The target is an ArsR/SmtB family transcription factor from Anthocerotibacteraceae, and the binder is a 72-residue minibinder.

Target sequence: MEKRMKQLPDQVLDRVADYFKVLSEPTRLRLLHLLHERERSVGELVEATSTSQANVSKHLKVMLNAALVARRPEGTSAIYSVADETVFRLCNSVCERIADRIENEAEQFRAVSFVDSN
Starting binder, the first reference: NEEERRRRRIRAVLDYLRENFPDLYEELYNLLYGEDVEFDDEEREIEIKDAVNYHLKDKYPDDFDYAIGLLR

Modelled complex:
């Protein structure tokens, strides 16, 4: 009698992978960071980054499709806001992990002496 | 119908931009109809408004008003 293995559906794997693909772009991470501070128009986001208006709009569309951001009209402008707070908890966890690794590496170098100073 | 009228408005504003702001037109057309992301026509109107707002509103206010007017 063989034990039945649990399977993670391919549909779930694809959705999770697509979520991480959206986060794998530094420009989108910068836009999310700016929007975490407050909601902003496209023009405000362009002024806060070093990229073109069309490129900002492209990245916002990618994030809108992934439900990381939302938009609403305000006059002739669209105002973008964060729609998914989970991304910030995830990014914070990654930053903490990276910092731990860097600190551990730094301690290894501090623990050695190339020459005897005392 | 509504979709056809929307398509006509988009065509009219893009024709205006092609004649008067060809660099903006090229960048905007590549965004709206390029392969990187897909927009429907309702979304294209939003993107056109954002683009003309950023590029025209302060520097070319008469052209901005005209372009926004074409989208009504």
């Amino acid at each position: 009698m063989e034990k039945r293995m649990k399977q993670l559906p391919d549909q779930v794997l694809d959705r999770v992978a697509d979520y991480f693909k959206v986060l794998s772009e530094p420009t989108r991470l910068r836009l999310l960071h700016l929007l975490h501070e407050r909601e902003r128009s496209v023009g405000e986001l362009v002024e806060a980054t070093s990229t073109s208006q069309a490129n900002v709009s492209k990245h916002l569309k990618v994030m809108l499709n992934a439900a990381l951001v939302a938009r609403r009209p305000e006059g002739t402008s669209a105002i973008y806001s964060v729609a998914d707070e989970t991304v910030f908890r995830l990014c914070n966890s990654v930053c903490e992990r990276i910092a731990d690794r860097i600190e551990n590496e730094a301690e290894q170098f501090r623990a050695v002496s190339f020459v005897d100073s005392n | 119908n509504e979709e056809e009228r929307r398509r006509r408005r988009i065509r009219a504003v893009l024709d205006y931009l092609r004649e008067n702001f060809p660099d903006l037109y090229e960048e905007l057309y590549n965004l709206l109809y390029g392969e990187d992301v897909e927009f429907d026509d309702e979304e294209r109107e939003i993107e056109i408004k954002d683009a003309v707002n950023y590029h025209l509103k302060d520097k070319y206010p008469d052209d901005f008003d005209y372009a926004i007017g074409l989208l009504r």

Every structure and every outcome below was computed, with binding judged by a model's own score for the interface, and nothing was measured in a laboratory.

The first mutant carried F39H. Phe39 sits in a binder loop, where its ring lay against the target's Lys61. The swap to histidine kept a ring but made it smaller and more polar. The result was a large predicted loss, so the starting design remained the reference. The model could no longer place the mutant confidently on the target, which leaves no contacts to read for His39. A likely reason is that a polar ring covers the greasy part of a lysine chain less well than phenylalanine does.

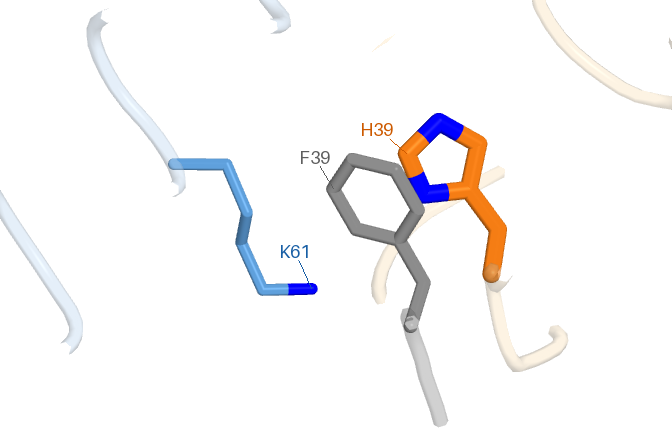
Close-up of F39H, with the old binder side chain in gray, the new one in orange and the target's Lys61 in blue. Each close-up shows one of several predicted models, with close polar atoms joined by dashes; the text follows the consensus of the predictions, so the two can differ.

The second mutant, V37Q, changed the same binder loop. Val37 was packed against two target lysines, Lys58 and Lys61, and glutamine is longer and polar. This too was a large predicted loss, and the reference stood. Gln37 kept only marginal contact with the two lysines. Nearby, the binder's Asp36 no longer packed on Lys58, and farther off its His55 lost a hydrogen bond to the target's Gln53. Probably the polar side chain gave up the greasy contact that valine had made with the lysine chains.

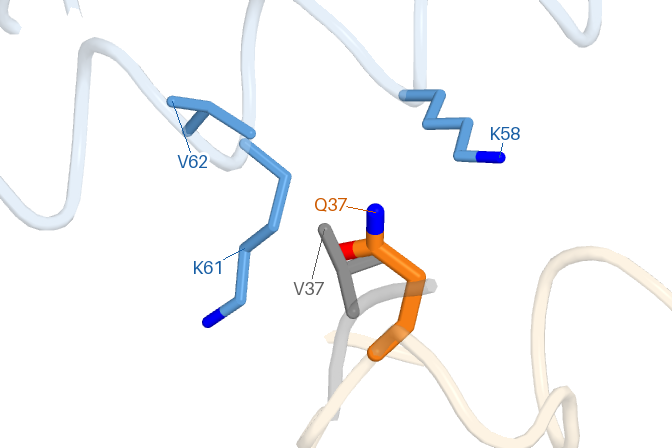
Close-up of V37Q, with the target's Lys58, Lys61 and Val62 drawn.

Next came A51S, a small change on helix 3 of the binder. Ala51 came only marginally close to the target's Gln53, and serine adds a single hydroxyl group. The mutant came out level with the reference, which was kept. Ser51 did form a new hydrogen bond to Gln53, yet the prediction did not improve. Perhaps the new bond merely replaced one that each partner could have made with water.

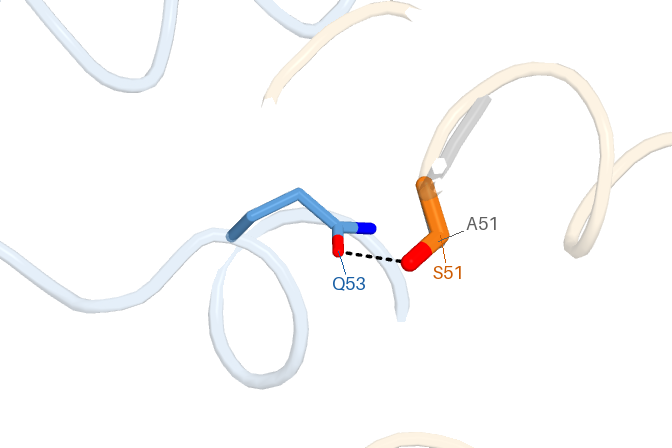
Close-up of A51S, with the target's Gln53 drawn.

I46Y put a large aromatic residue on helix 3. Ile46 packed against the target's Arg71, and tyrosine could reach farther. The model returned a plain predicted loss, and the starting design was still the reference. Tyr46 held on to Arg71 and added a contact with the target's Pro73. Meanwhile two hydrogen bonds elsewhere disappeared, from the binder's Asn53 to Thr76 and from its His55 to Gln53. The extra bulk may have shifted the helix enough to disturb those neighbors.

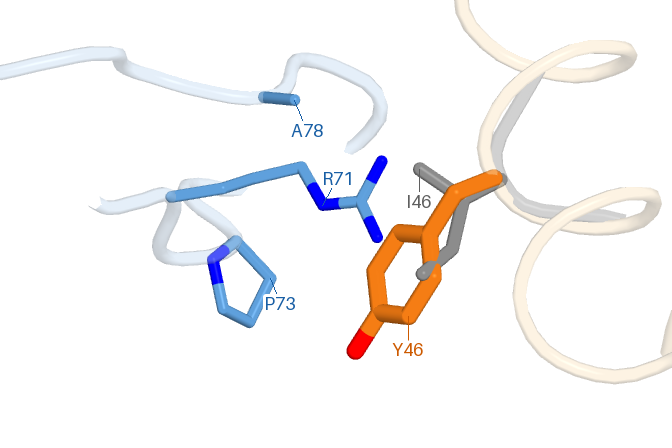
Close-up of I46Y, with the target's Arg71, Pro73 and Ala78 drawn.

In D50H, also on helix 3, a negatively charged side chain gave way to a larger ring. Asp50 packed on the target's Val42 and its side chain made a hydrogen bond to the backbone of Ala78. The swap brought a plain predicted loss, leaving the reference unchanged. His50 touched more of the target, packing on Val42, Ser77 and Ala78, but the bond to the Ala78 backbone was gone. So were the binder's hydrogen bonds from Asn53 to Ser77 and from His55 to Gln53. It seems that added surface contact did not make up for the lost polar ones.

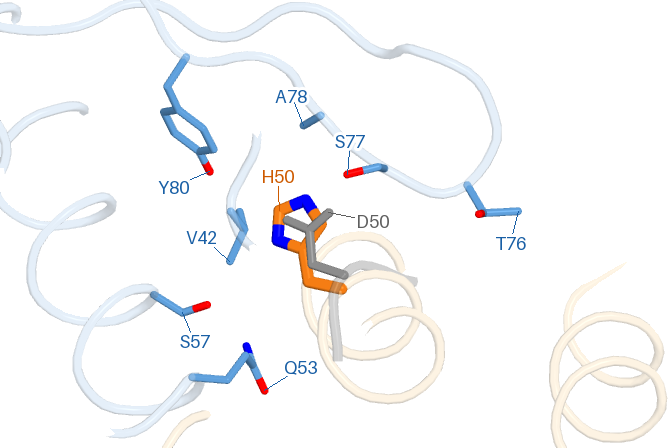
Close-up of D50H, with the target's Val42, Gln53, Ser57, Thr76, Ser77, Ala78 and Tyr80 drawn.

E47V took a charged residue off helix 3. Glu47 had a hydrogen bond to the target's Ser57 and a salt bridge with its Arg71, while valine can make neither. The mutant nevertheless scored a plain predicted gain and became the new reference, so Val47 is present in everything that follows. Val47 had only a marginal contact with Ser57. The listed contacts do not explain the improvement. One possibility is that Glu47 had paid more to shed its water than its polar contacts returned.

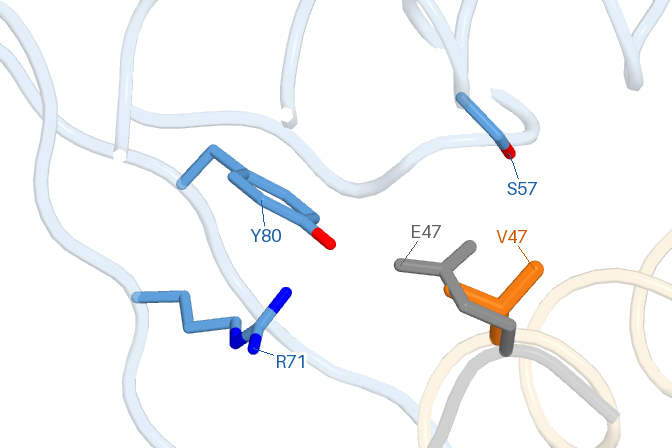
Close-up of E47V, with the target's Ser57, Arg71 and Tyr80 drawn.

Y60H was then built on that reference. Tyr60 lies in a binder loop and had no steady contact with the target, and the swap replaced it with a smaller, more polar ring. The outcome was another plain predicted gain, and this mutant, with both Val47 and His60, became the reference. His60 did not touch the target steadily either, so the contacts offer no explanation. Any benefit would have to be indirect, perhaps through the binder's own fold.

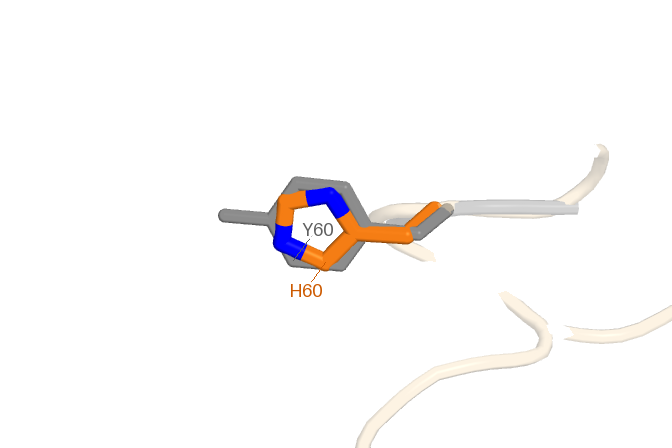
Close-up of Y60H, where no target residue lies close enough to be drawn.

With E38Q, the loop beside Val37 and Phe39 was changed again. Glu38 only skirted the target's Lys61, and glutamine has nearly the same shape without the negative charge. The model saw no real difference, and the reference was retained. Gln38 kept the same marginal contact with Lys61. The charge was probably too loosely engaged with the lysine for its removal to matter.

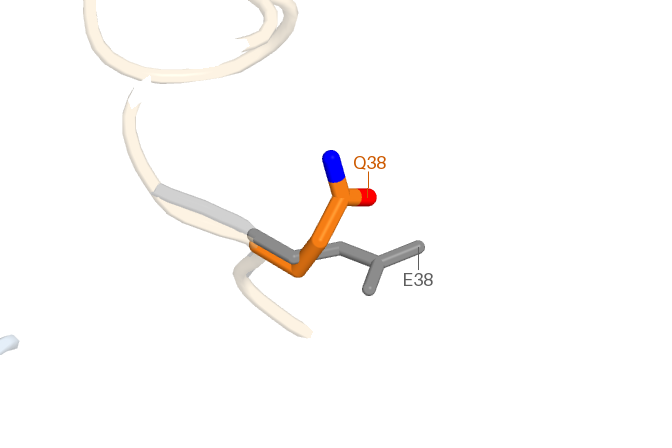
Close-up of E38Q, where no target residue lies close enough to be drawn.

L24F exchanged one greasy residue for a larger one on the binder's helix 2. Leu24 was at the fringe of the interface, just reaching the target's Gln53. Here again the prediction held steady, and the reference did not change. Phe24 stayed at the same fringe, with no more than a marginal contact to Gln53. The added ring apparently found nothing new to cover.

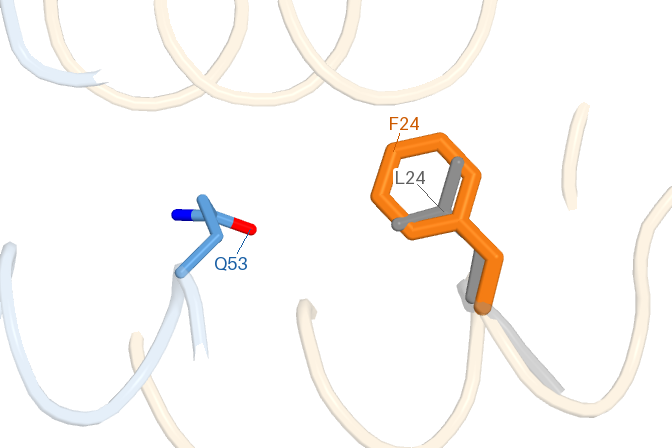
Close-up of L24F, with the target's Gln53 drawn.

A51N returned to a position already tried as serine, this time in the newer reference. Ala51 still had only a marginal contact with the target's Gln53, and asparagine is bulkier than serine as well as polar. It produced a large predicted loss, so the reference stayed in place. Asn51 both hydrogen-bonded to Gln53 and packed on it, and the binder's Asn53 now packed on Thr76. In exchange, His55 lost its own hydrogen bond and packing on Gln53, and Asp50 lost a hydrogen bond to the target's Tyr80. The larger side chain seems to have displaced His55 from Gln53.

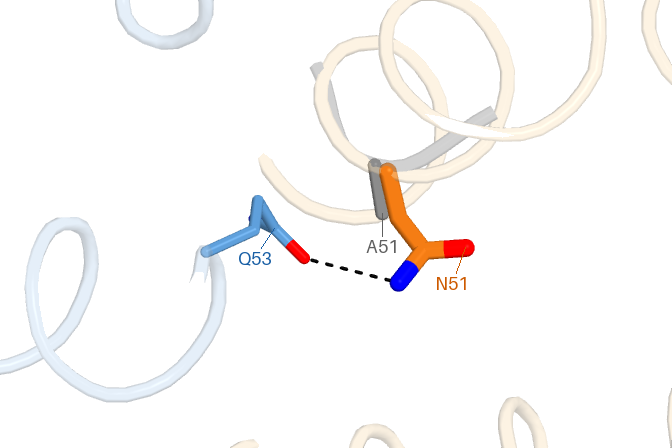
Close-up of A51N, with the target's Gln53 drawn.

A51H tested a still larger side chain at the same place, opposite the same Gln53. This was also a large predicted loss, and the reference was kept. His51 packed on Gln53, the backbone of the binder's Asp50 gained a hydrogen bond to that residue, and the binder's Tyr54 gained one to the target's Glu47. Still, His55 no longer packed on Gln53 and Asp50 lost its bond to Tyr80. Serine had been tolerated here, though in the earlier reference, so size is the likeliest problem.

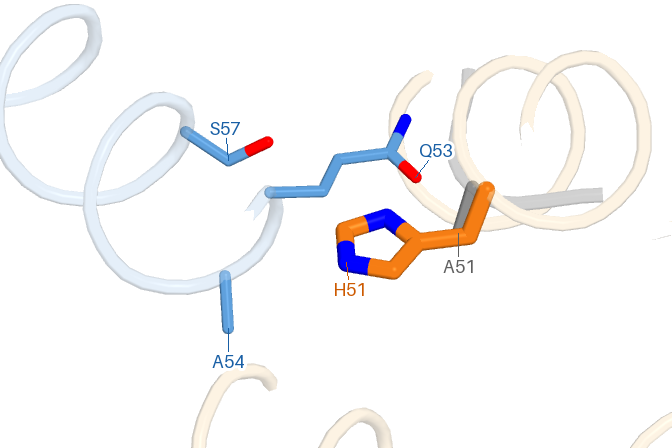
Close-up of A51H, with the target's Gln53, Ala54 and Ser57 drawn.

L31Q replaced a greasy residue on helix 2 with a polar one of similar length. Leu31 packed on the target's Ala54 and on the chain of Lys58. The swap caused a large predicted loss, and the reference carried on unchanged. No confident placement of the mutant on the target remained, so contacts for Gln31 cannot be described. Glutamine probably pays too much to bury its polar end where leucine sat comfortably.

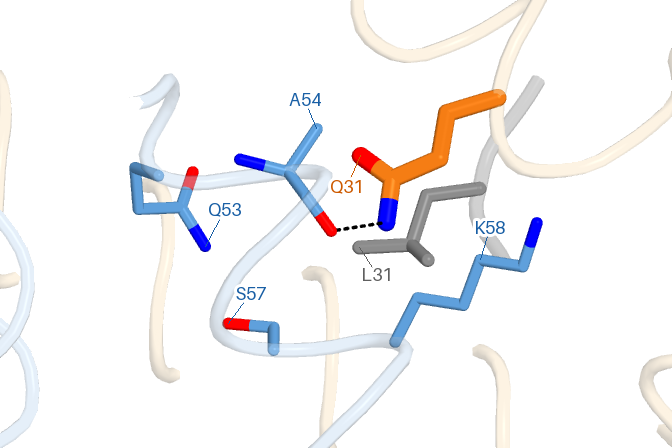
Close-up of L31Q, with the target's Gln53, Ala54, Ser57 and Lys58 drawn.

F39L went back to the loop position that had been tried as histidine. Phe39 was still packed on the target's Lys61, and leucine keeps the greasy character but not the ring. The model predicted a large loss, with the reference unaffected. As with histidine, it found no placement it could trust. Since a polar ring and a greasy chain without a ring both failed, the site may need phenylalanine's size, greasiness and flat ring together.

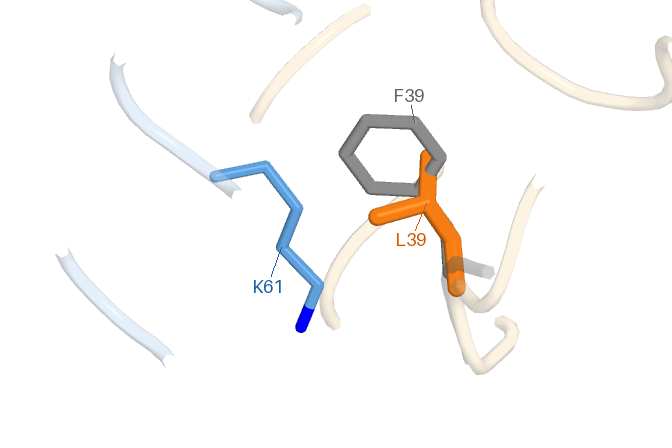
Close-up of F39L, the mutant laid onto the reference's pose, with the target's Lys61 drawn.

N53L put a greasy side chain on helix 3 where Asn53 had made a hydrogen bond to the target's Thr76. Leucine is about as large but cannot form that bond. The verdict was a large predicted loss, and the reference held. Leu53 packed on the target's Ser77, and the binder's Tyr54 gained a hydrogen bond to Glu47, while Asp50 lost its bond to Tyr80. A greasy side chain set against polar Thr76 and Ser77 is a plausible cause.

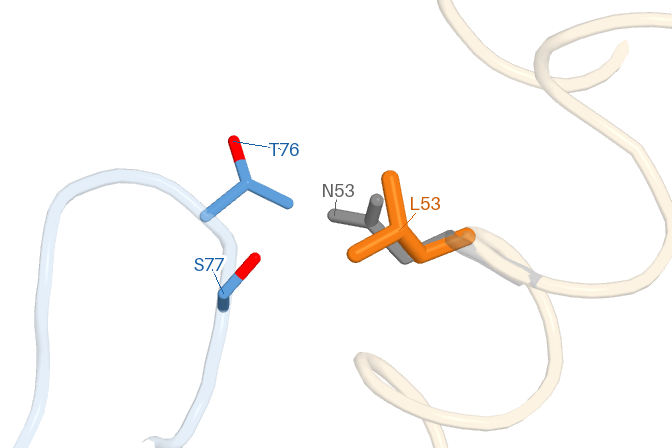
Close-up of N53L, with the target's Thr76 and Ser77 drawn.

E27L made a similar exchange of polar for greasy on helix 2. In the current reference, Glu27 packed on the target's Ala54; in the starting design it had also hydrogen-bonded to Ser52. The change gave a plain predicted loss, and the reference was not replaced. Leu27 had no steady contact with the target at all, even though leucine might be expected to suit an alanine. The shorter, uncharged side chain possibly could not hold the position that glutamate had taken.

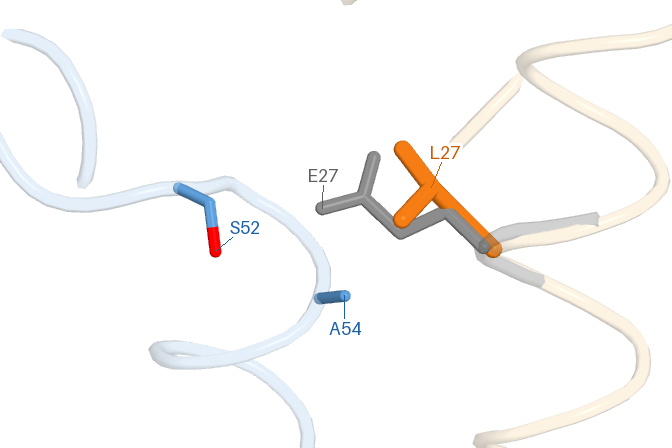
Close-up of E27L, with the target's Ser52 and Ala54 drawn.

K49R swapped one positive residue for another on helix 3. Lys49 had a marginal contact with the target's Thr76, and arginine carries the same charge on a broader end group. The prediction barely moved, and the reference was kept. Arg49 did pack on Thr76, and the binder's Asn53 began to pack on Ser77. These extra contacts at the edge were apparently worth little.

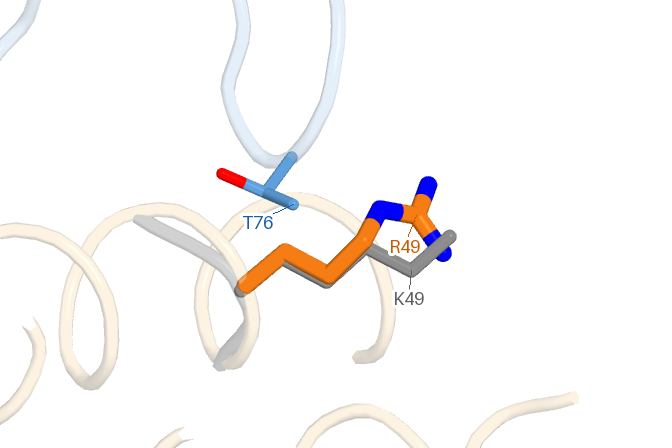
Close-up of K49R, with the target's Thr76 drawn.

R8E reversed a charge on helix 1, where Arg8 had no steady contact with the target. The mutant ranked on a par with the reference, which stayed. Glu8 did not contact the target either. The position is probably too remote for its charge to be felt.

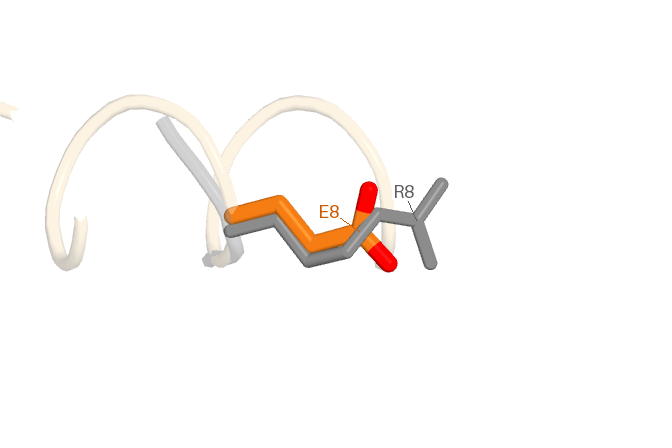
Close-up of R8E, where no target residue lies close enough to be drawn.

E43T removed a negative charge from helix 3. In the reference, Glu43 packed on the target's Lys61 and formed salt bridges with both Lys61 and Arg71. Threonine is shorter and neutral. A large predicted loss followed, and the reference remained. The model had no confident placement for this mutant, so nothing can be said about Thr43's contacts. The simplest inference is that two positive target residues were left without their negative partner.

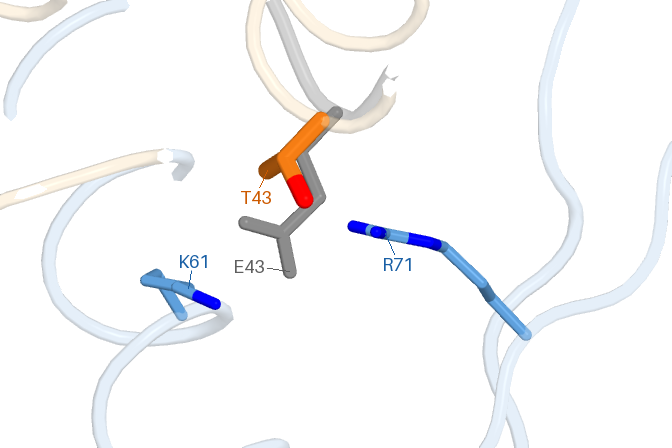
Close-up of E43T, the mutant laid onto the reference's pose, with the target's Lys61 and Arg71 drawn.

N53G revisited the position tried as leucine. Asn53 hydrogen-bonded to the target's Thr76, and glycine has no side chain to do so. The mutant matched the reference in the prediction and did not displace it. Gly53 had no steady contact with the target, and Asp50 again lost its hydrogen bond to Tyr80. Neither bond therefore seems essential to the prediction, which suggests that leucine failed because of what it added.

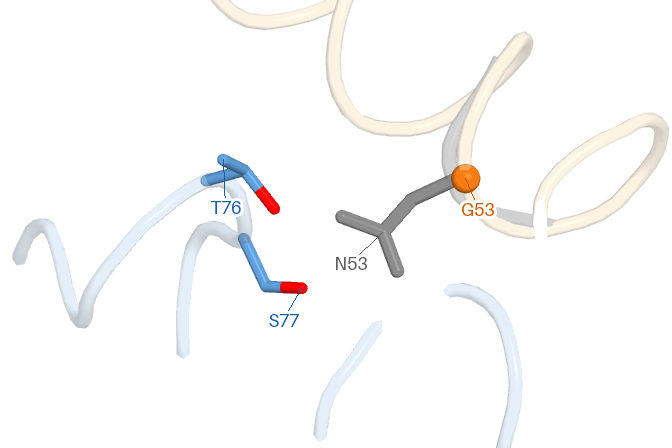
Close-up of N53G, with the target's Thr76 and Ser77 drawn.

The best design overall was thus the reference set by Y60H, which combines E47V and Y60H. Against the starting design it showed a large predicted gain.

Best binder sequence: NEEERRRRRIRAVLDYLRENFPDLYEELYNLLYGEDVEFDDEEREIVIKDAVNYHLKDKHPDDFDYAIGLLR

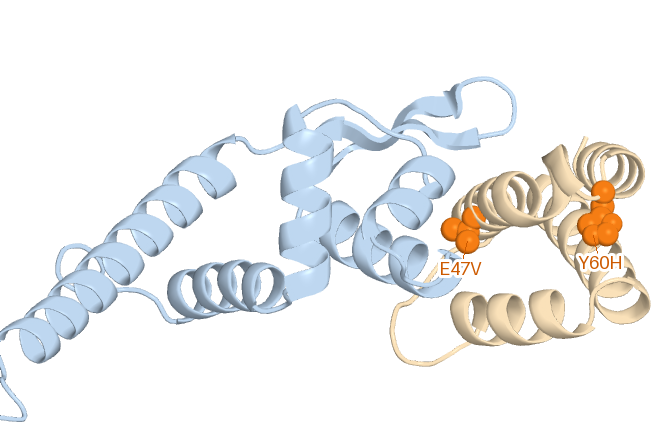
The whole complex of the best design, with the target in pale blue, the binder in pale orange and the side chains that differ from the start as orange spheres.

What the predictions favor on this target is a greasy patch set among well-placed charges. The target offers two lysines, Lys58 and Lys61, whose long chains can be covered by greasy side chains. The binder does this with Leu31, Val37 and Phe39, and each polar replacement there brought a large predicted loss. At Phe39 leucine failed as well, so a large aromatic residue looks like the safest choice.

Negative charge helps where it is firmly engaged. Glu43, facing Lys61 and Arg71, is worth keeping, as is Asp50, which bonds to the backbone of Ala78, although only one replacement was tried at each. Glu27 also did better than leucine beside Ala54. A charge is not valuable merely for being near a positive residue, however: Glu38 could be neutralized without cost, and replacing Glu47 with valine was a predicted gain despite the loss of its salt bridge.

Along helix 3, fit matters as much as contact. Position 51, opposite Gln53, favors a small side chain: alanine and serine were comparable, while asparagine and histidine did badly. Ile46 suited Arg71 better than the bulkier tyrosine. Position 53, near Thr76 and Ser77, accepted asparagine or even glycine, but not leucine.

The things to avoid, then, are polar side chains in the greasy patch, bulk at position 51, and a greasy chain at position 53. New contacts should not be taken as proof of progress, since several mutants gained them and still fell behind. Finally, positions away from the target can matter or not: Y60H helped in the prediction without touching it, while R8E changed nothing, and the contacts do not say why.